Shaping a minibinder for a Bacillaceae nucleotidyltransferase

The target is a nucleotidyltransferase family protein from Bacillaceae, possibly one domain of it. The site spans helices, strands and loops, and mixes nonpolar, polar and charged side chains.

Target sequence: MKPKVIGILLAGGKSRRMGENKLALFLGQLSIGSLSLKTALDSSLDHILVVTDEKDQLEWVDPLLFSPFYRSRWTQVKAKQTDLGQAYSLRAGLNKAETEEVYGAVVLLGDQPFLSLSLLEEVIIQSREAVGSANQYAAASFKDRIQPPIFLSRDLFPKLMKLQGDQGARAVLRHDPLIKGVVIENDKWENFYDIDTKEEYQWIKEVKNH

Starting binder, 75 residues: MSKSERRKQVLREYIQLTQEAVEAYERRIARYIANSGDGEIPEEVLEQFTREYEEELERDWRQYLEEYDRIRREQ

Predicted complex (target, then binder):
Amino acid sequence: MKPKVIGILLAGGKSRRMGENKLALFLGQLSIGSLSLKTALDSSLDHILVVTDEKDQLEWVDPLLFSPFYRSRWTQVKAKQTDLGQAYSLRAGLNKAETEEVYGAVVLLGDQPFLSLSLLEEVIIQSREAVGSANQYAAASFKDRIQPPIFLSRDLFPKLMKLQGDQGARAVLRHDPLIKGVVIENDKWENFYDIDTKEEYQWIKEVKNH
Amino acid sequence: MSKSERRKQVLREYIQLTQEAVEAYERRIARYIANSGDGEIPEEVLEQFTREYEEELERDWRQYLEEYDRIRREQ
Repeated sequence: MKPKVIGILLAGGKSRRMGENKLALFLGQLSIGSLSLKTALDSSLDHILVVTDEKDQLEWVDPLLFSPFYRSRWTQVKAKQTDLGQAYSLRAGLNKAETEEVYGAVVLLGDQPFLSLSLLEEVIIQSREAVGSANQYAAASFKDRIQPPIFLSRDLFPKLMKLQGDQGARAVLRHDPLIKGVVIENDKWENFYDIDTKEEYQWIKEVKNH
Repeated sequence: MSKSERRKQVLREYIQLTQEAVEAYERRIARYIANSGDGEIPEEVLEQFTREYEEELERDWRQYLEEYDRIRREQ
């Protein structure tokens, strides 16, 4: 039986410091959030749960991703209290994932538009090799710090459901030294660049639009 | 209303249809499970529900493309 591994794309929470939903801002022909979602959809993940604020109308999602080929491969999960921290968005995604027979989930961020398909696929490969082994996670790392994409086996979901505030999946891995996994170090800063301010957006827009 | 605005409206209507389709699909699964004695859904039933959902998406997409193209061709 092929292990089912899904993506949880965190696309909620953050206030509109930039004066608008940052995921709707364009970098070339696609919005920030659409670049992130398309990379996840183009991967070998079996399905993508797109976790959003409760009132998100998906206006940031490019029309291409609503075509039938893409649309059937992702589901919006509306999360409450996303403004209170990332943990609430993650738990909403995990609750939805638990209604499926999954071996685990890969956590992804909607504001990292330049995550490469190759790094994501490397994490997915390791996630499938972890099934039936002692390894419970497979995670990207930049400068020795675990970063999304992060695969977490279903065995970890109960611990992840206890996260609060701005805690992310990495917090679980730091708290329990018995949790074993694979770390995939990657030195390409672009894979991990998140966009949180107008200055960051303007800078990366100039750097990447050559 | 300009052709550009009309095409955006047709897209918004299609997007809303996809949201309704997802919700109906999920409710259909939930009702099946609630009415089953064991709280489960056989794989073949889930596959049939999924296929019908995908067919609905395809029909709605085709209607959207037809309307988009009709507006594009107007004088």

The binder meets the site with two helices. All structures and outcomes here are computed, not measured. Every swap is in the binder, and each candidate is made from, and compared with, the best design so far.

Candidate 1. What does I15→T/E54→L/L57→Y do? On helix 1, I15 rests against target F66. On helix 2, E54 grazes target S72, and L57 lies against R71 and S72.

Result: A large predicted loss. The model finds no reliable pose, so contacts cannot explain it. Threonine may cover F66 poorly, or tyrosine may crowd R71.

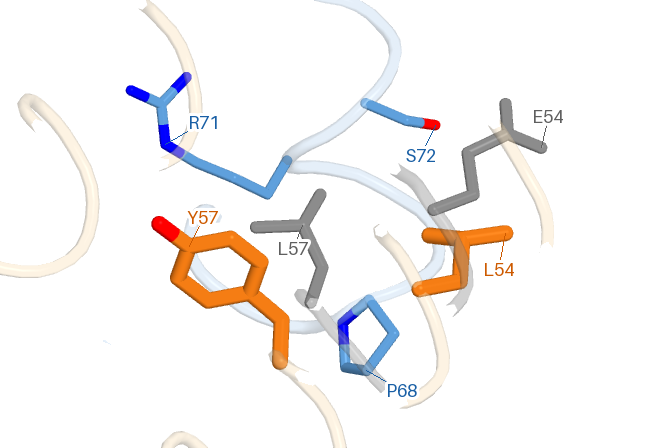
L57→Y and E54→L near target P68, R71 and S72, with old side chains gray, new ones orange and target residues blue. These views use one predicted model apiece and draw its polar contacts as dashes; the discussion ignores those that don't recur across predictions.

Candidate 2. How does E26→K/E54→R/L57→S fare? It changes the same helix 2 pair, plus helix 1's E26, which forms a salt bridge with target K96.

Result: It is far less likely to bind, by the model, and has no dependable placement. Lysine could repel K96, though the helix 2 swaps may also contribute.

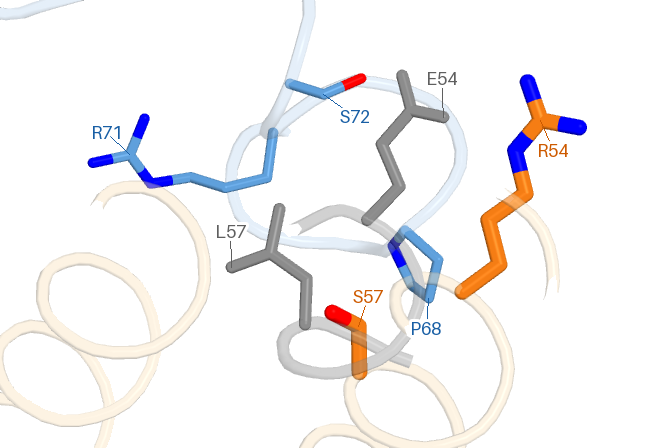
L57→S and E54→R beside target P68, R71 and S72.

Candidate 3. What follows from T18→S/V22→S/E40→R? On helix 1, T18 leans on and hydrogen-bonds to target R71, while V22 skims R71 and T75. Loop residue E40 has no lasting contact.

Result: A large predicted gain, and all three swaps carry forward. S18 keeps threonine's contacts, S22 stays marginal and R40 has no steady partner, so the contacts leave the gain unexplained. Smaller, unbranched side chains may give R71 more room.

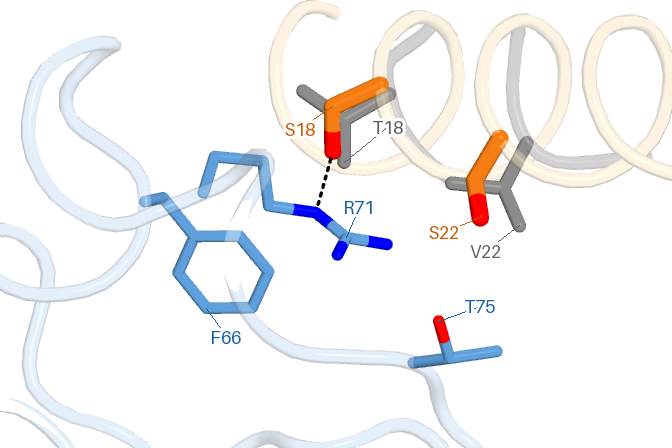
T18→S and V22→S with target F66, R71 and T75.

Candidate 4. What about I15→R/S18→D/P42→S? I15 touches target F66, S18 bonds to target R71, and P42 sits unengaged in the binder's loop.

Result: The predicted effect is strongly negative. R15 hydrogen-bonds to the backbone of target L58 and V61, D18 forms a salt bridge with R71, and both touch F66. However, binder Q19 loses its hydrogen bonds to target R71 and Q76. Stripping water from charges beside an aromatic ring may cost more than the new bonds repay.

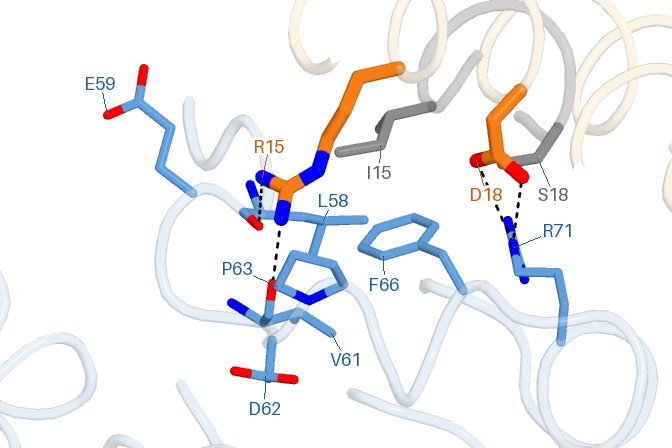
I15→R and S18→D among target L58, V61, F66 and R71.

Candidate 5. How does I15→M/S18→D compare, at the same contacts with target F66 and R71?

Result: It is expected to reduce affinity sharply, and no trustworthy pose emerges. Aspartate at 18 is the common suspect, but both candidates also replace I15.

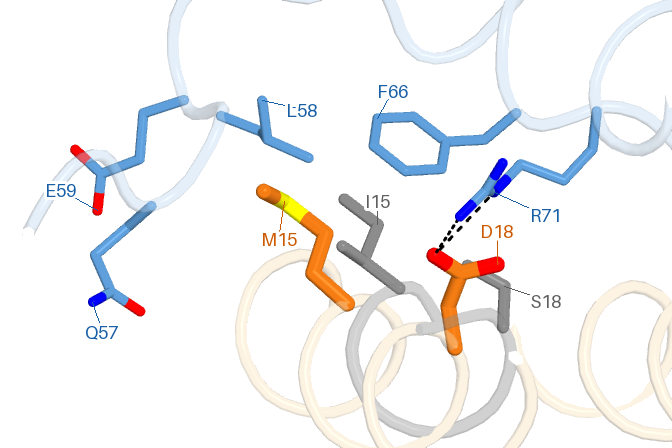
S18→D and I15→M near target L58, F66 and R71.

Candidate 6. What happens with S22→W/E58→L/W61→T? S22 brushes target R71 and T75. On helix 2, E58 just reaches target P68, and W61 lies over S67 and P68.

Result: The swaps are predicted to destabilize the complex greatly, leaving its geometry uncertain. Aromatic rings stack well on proline, so losing W61 is a plausible cause, as is added bulk at 22.

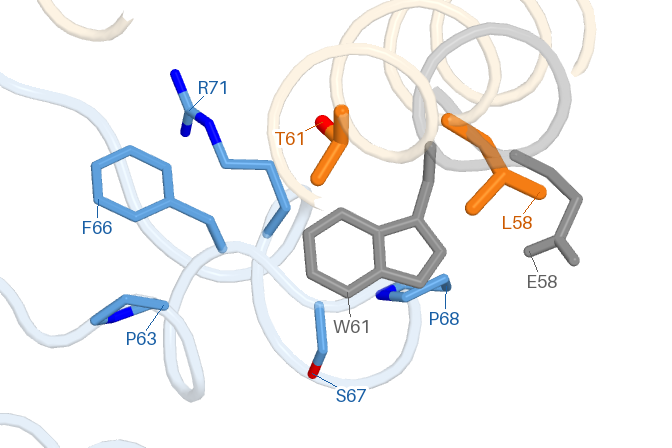
W61→T and E58→L beside target P63, F66, S67 and P68.

Candidate 7. What is the effect of Q19→G/Y53→H? Q19 on helix 1 hydrogen-bonds to target R71 and Q76, and Y53 on helix 2 sits against S72.

Result: The predicted loss is large. G19 hardly reaches R71, H53 has no steady contact, and binder L11 leaves target P63. Glycine may loosen the helix, but its effect cannot be separated from losing the tyrosine.

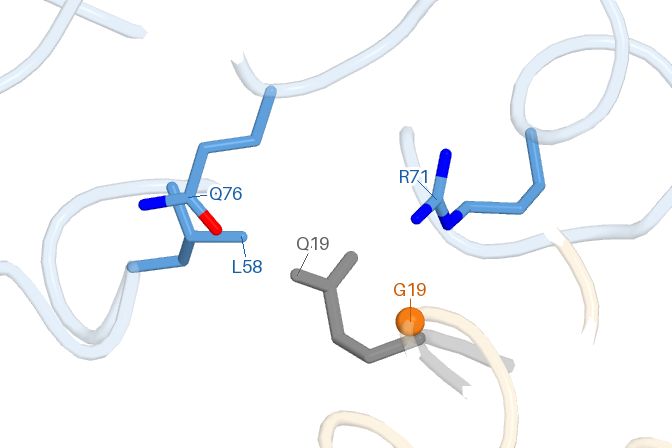
Q19→G with target L58, R71 and Q76.

Candidate 8. Where does R28→K/E56→Q/E74→A lead? These residues lie in helix 1, helix 2 and the tail, none in sustained contact with the target.

Result: Predicted binding is about the same, and the swaps are not kept. The replacements also stay clear of the target, which probably explains it.

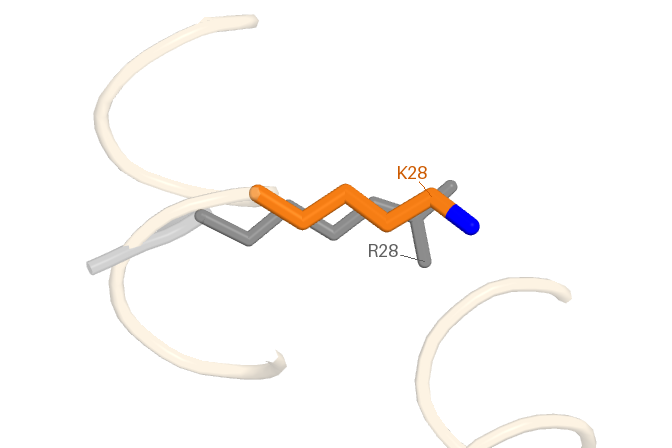
R28→K, with no target residue near enough to draw.

Candidate 9. What does S18→A/E26→D/W61→Q do? S18 bonds to target R71, E26 pairs with K96 near the like-charged E100, and W61 covers S67 and P68.

Result: By the model, binding becomes much less likely, with no reliable pose. W61 is again among the residues removed, although the shorter aspartate might also struggle to reach K96.

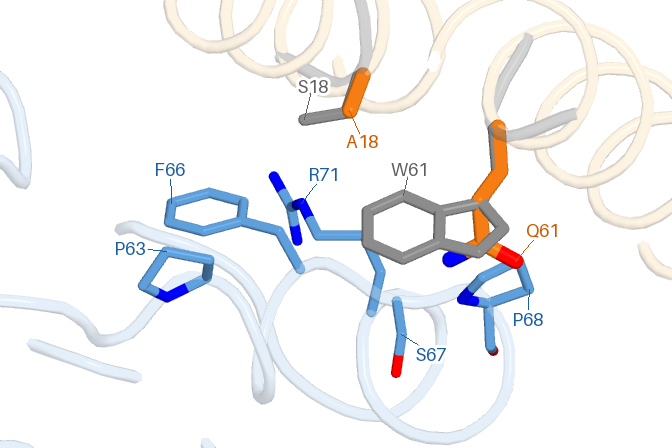
W61→Q and S18→A, laid onto the earlier design's pose, near target F66, S67, P68 and R71.

Candidate 10. How does L11→M/S18→A fare? L11 on helix 1 contacts target P63, and S18 hydrogen-bonds to R71.

Result: The predicted effect is roughly neutral, and neither swap is retained. M11 still meets P63, A18 only grazes F66 and R71, and binder Q19 loses its bond to Q76. The serine hydroxyl seems dispensable, shifting suspicion in the previous candidate toward positions 26 and 61.

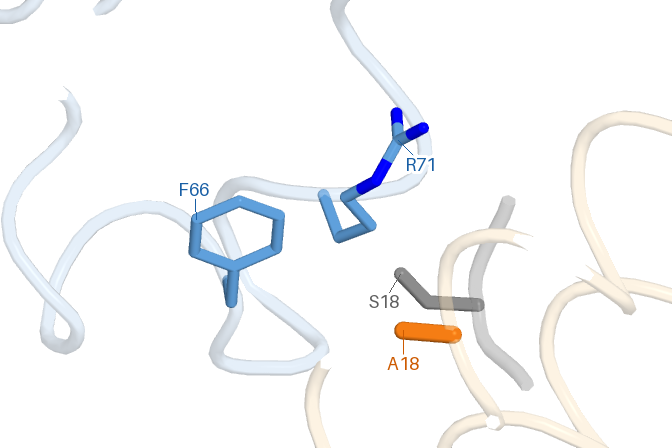
S18→A beside target F66 and R71.

Candidate 11. What comes of Y14→F/I33→K, both on helix 1? Y14 presses against target F66 and hydrogen-bonds to its backbone, while I33 has no steady partner.

Result: The pair is expected to enhance affinity greatly and joins the best design so far. F14 stays against F66 without the hydrogen bond, and K33 brushes target T99. Binder S18 shifts its packing from R71 to F66, Q19 gains target L58, and W61 gains P63. Removing the hydroxyl may let the helices settle onto this nonpolar patch, though K33 could share the credit.

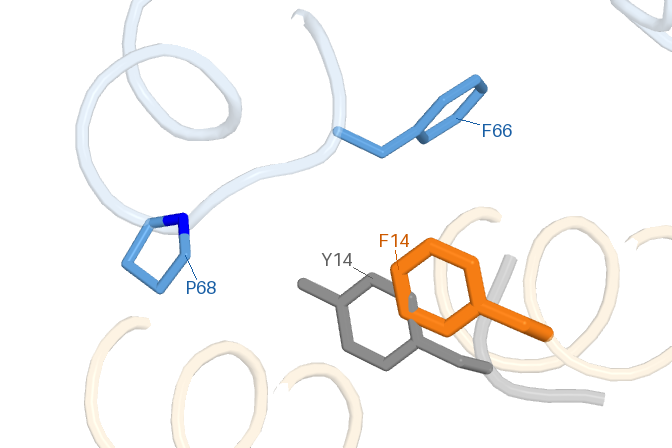
Y14→F with target F66 and P68.

Candidate 12. What about V10→L/E26→Q/Q75→N? E26 now touches target T75 and pairs with K96, close to E100. V10 on helix 1 and the terminal Q75 make no lasting contacts.

Result: Expected affinity hardly changes, so the swaps are dropped. Q26 keeps T75 and hydrogen-bonds to K96, while L10 and N75 remain unengaged. Relief from E100's repulsion may offset the lost salt bridge.

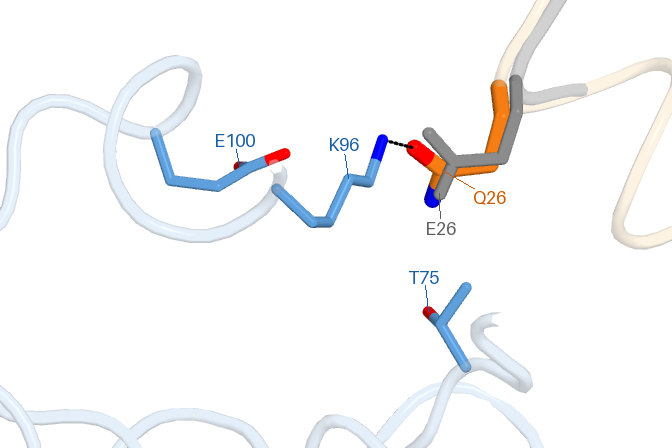
E26→Q among target T75, K96 and E100.

Candidate 13. What does Y25→H/E26→Q give? It replaces the partner of target K96 along with its helix 1 neighbor Y25, which lacks steady contacts.

Result: The model again sees little difference, and nothing carries forward. Q26 behaves as before and H25 finds no partner, suggesting that position 26 can do without a negative charge.

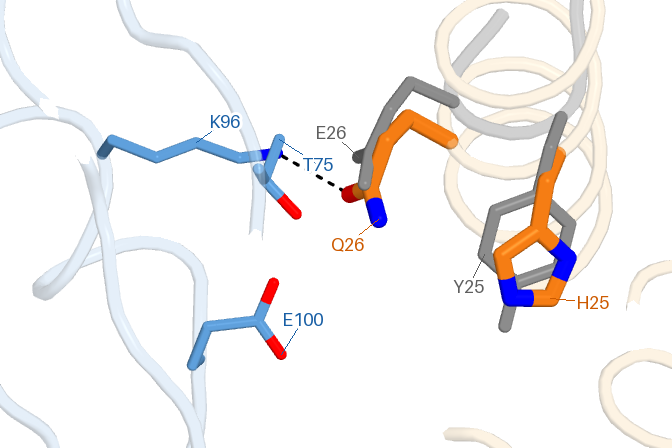
E26→Q and Y25→H near target T75, K96 and E100.

Candidate 14. How does R12→A/I15→L/E58→K turn out? R12 on helix 1 skims target E59, I15 nestles against L58 and F66, and binder E58 rests on P68.

Result: A large predicted loss, with a shifted pose. A12 loses contact, L15 keeps only F66, and K58 scarcely meets P68. Binder L11 slides from P63 to L58 and F66, K8 reaches target E59, and S18 and Q19 lose their packing on F66 and L58, respectively. Isoleucine's shape may hold the helix in register, though no swap is isolated here.

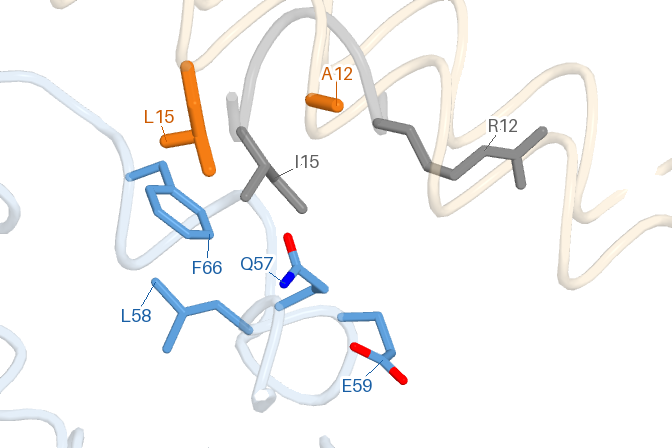
I15→L and R12→A beside target Q57, L58, E59 and F66.

Candidate 15. What follows from F14→H/E26→K/E54→M? F14 lies against target F66, E26 pairs with K96, and E54 now touches and hydrogen-bonds to S72.

Result: The set is predicted to destabilize the complex severely, and the binder cannot be placed with confidence. Each swap is suspect: histidine is more polar than phenylalanine, lysine may repel K96, and methionine is a poor hydrogen-bond partner.

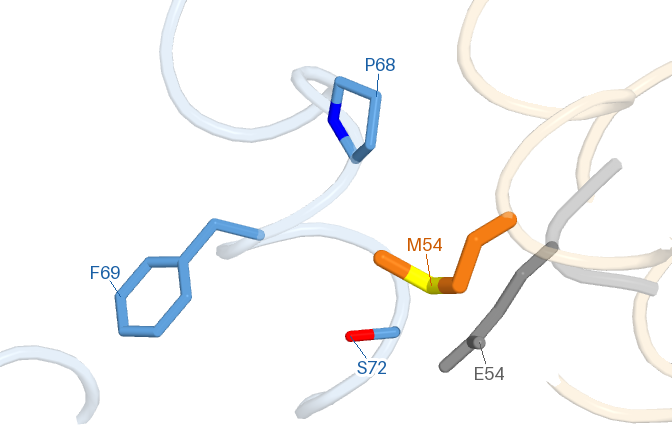
E54→M near target P68, F69 and S72.

Candidate 16. What happens with Q19→S/R40→F/L57→Q? Q19 engages target L58, R71 and Q76, R40 now forms a salt bridge with E101, and L57 covers R71 and S72.

Result: The design is about as likely to bind, by the model, and is not adopted. S19 only grazes L58 and R71, F40 has no steady contact, Q57 retains just R71, and binder S22 loses a hydrogen bond to R71. The contacts do not explain this tolerance, though those lost may contribute little.

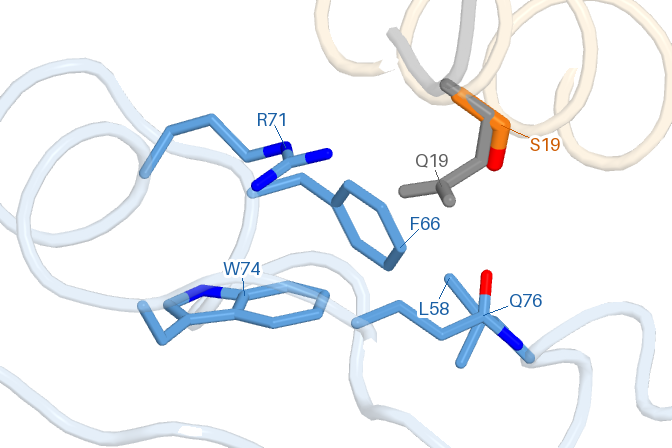
Q19→S with target L58, R71 and Q76.

Candidate 17. What is the effect of Q19→N/S22→R/E23→D on helix 1? Q19 meets target L58, R71 and Q76, S22 bonds to R71, and E23 brushes K78.

Result: The predicted effect is negative. N19 bonds only to R71, R22 bonds to T75 and the S72 backbone, and D23 loses contact. Binder E26 moves away from T75 and E100, and R40 loses its salt bridge. Since Q19 was replaceable in the previous candidate, the bulky arginine may be pushing the helix outward.

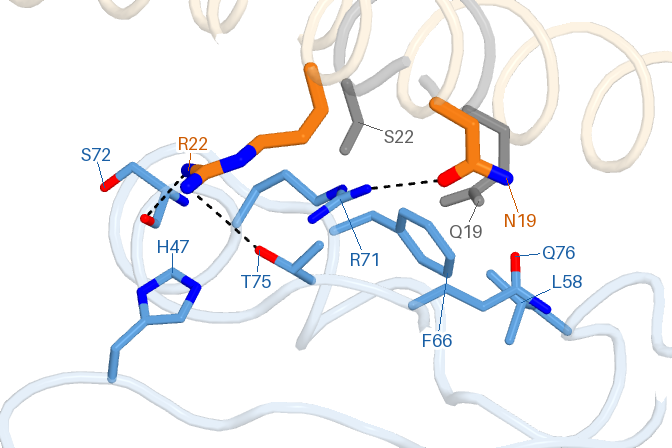
Q19→N and S22→R among target L58, R71, S72, T75 and Q76.

Candidate 18. How does R7→E/R31→D/E44→D fare? R7 and R31 on helix 1 and E44 on helix 2 have no persistent target contacts.

Result: Predicted binding is essentially unchanged, and the swaps are left out. None of the new residues engages the target, probably why even charge reversals are tolerated.

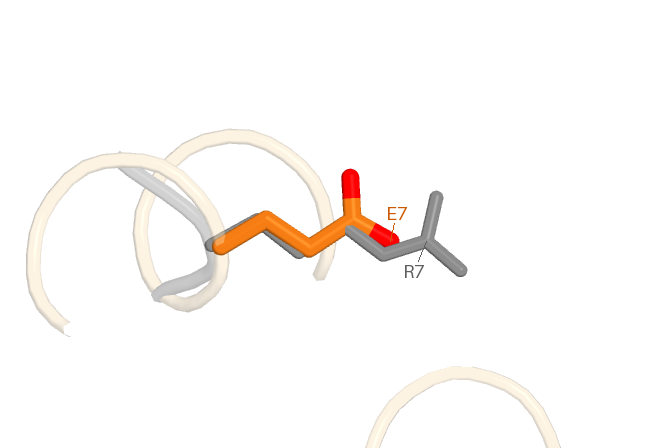
R7→E, with no target residue within drawing distance.

The overall best is candidate 11, carrying Y14→F/T18→S/V22→S/I33→K/E40→R. By the model, it is far more likely to bind than the start, and its interface is confidently predicted.

Final sequence: MSKSERRKQVLREFIQLSQEASEAYERRIARYKANSGDGRIPEEVLEQFTREYEEELERDWRQYLEEYDRIRREQ

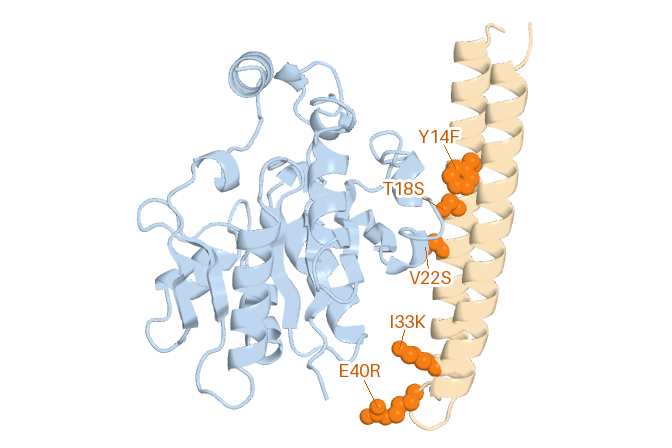
The whole final complex, with the target pale blue, the binder pale orange and side chains that differ from the start as orange spheres.

The predictions favor close nonpolar cover of target L58, P63, F66 and P68, supplied by binder L11, F14, I15 and W61. Methionine appears acceptable at 11, but every candidate replacing I15 or W61 shows a large predicted loss, always alongside other swaps. Near target R71, the model prefers small, uncharged residues at binder positions 18 and 22.

Binder Y53 and E54 against target S72, and E58 against P68, look worth keeping, though none is tested alone. Position 26 accepts glutamate or glutamine opposite target K96, and positions 19, 40 and 57 allow some variation. The predictions argue against aspartate at 18, bulk at 22, lysine at 26, and adding polar bonds at the expense of the fit around target F66.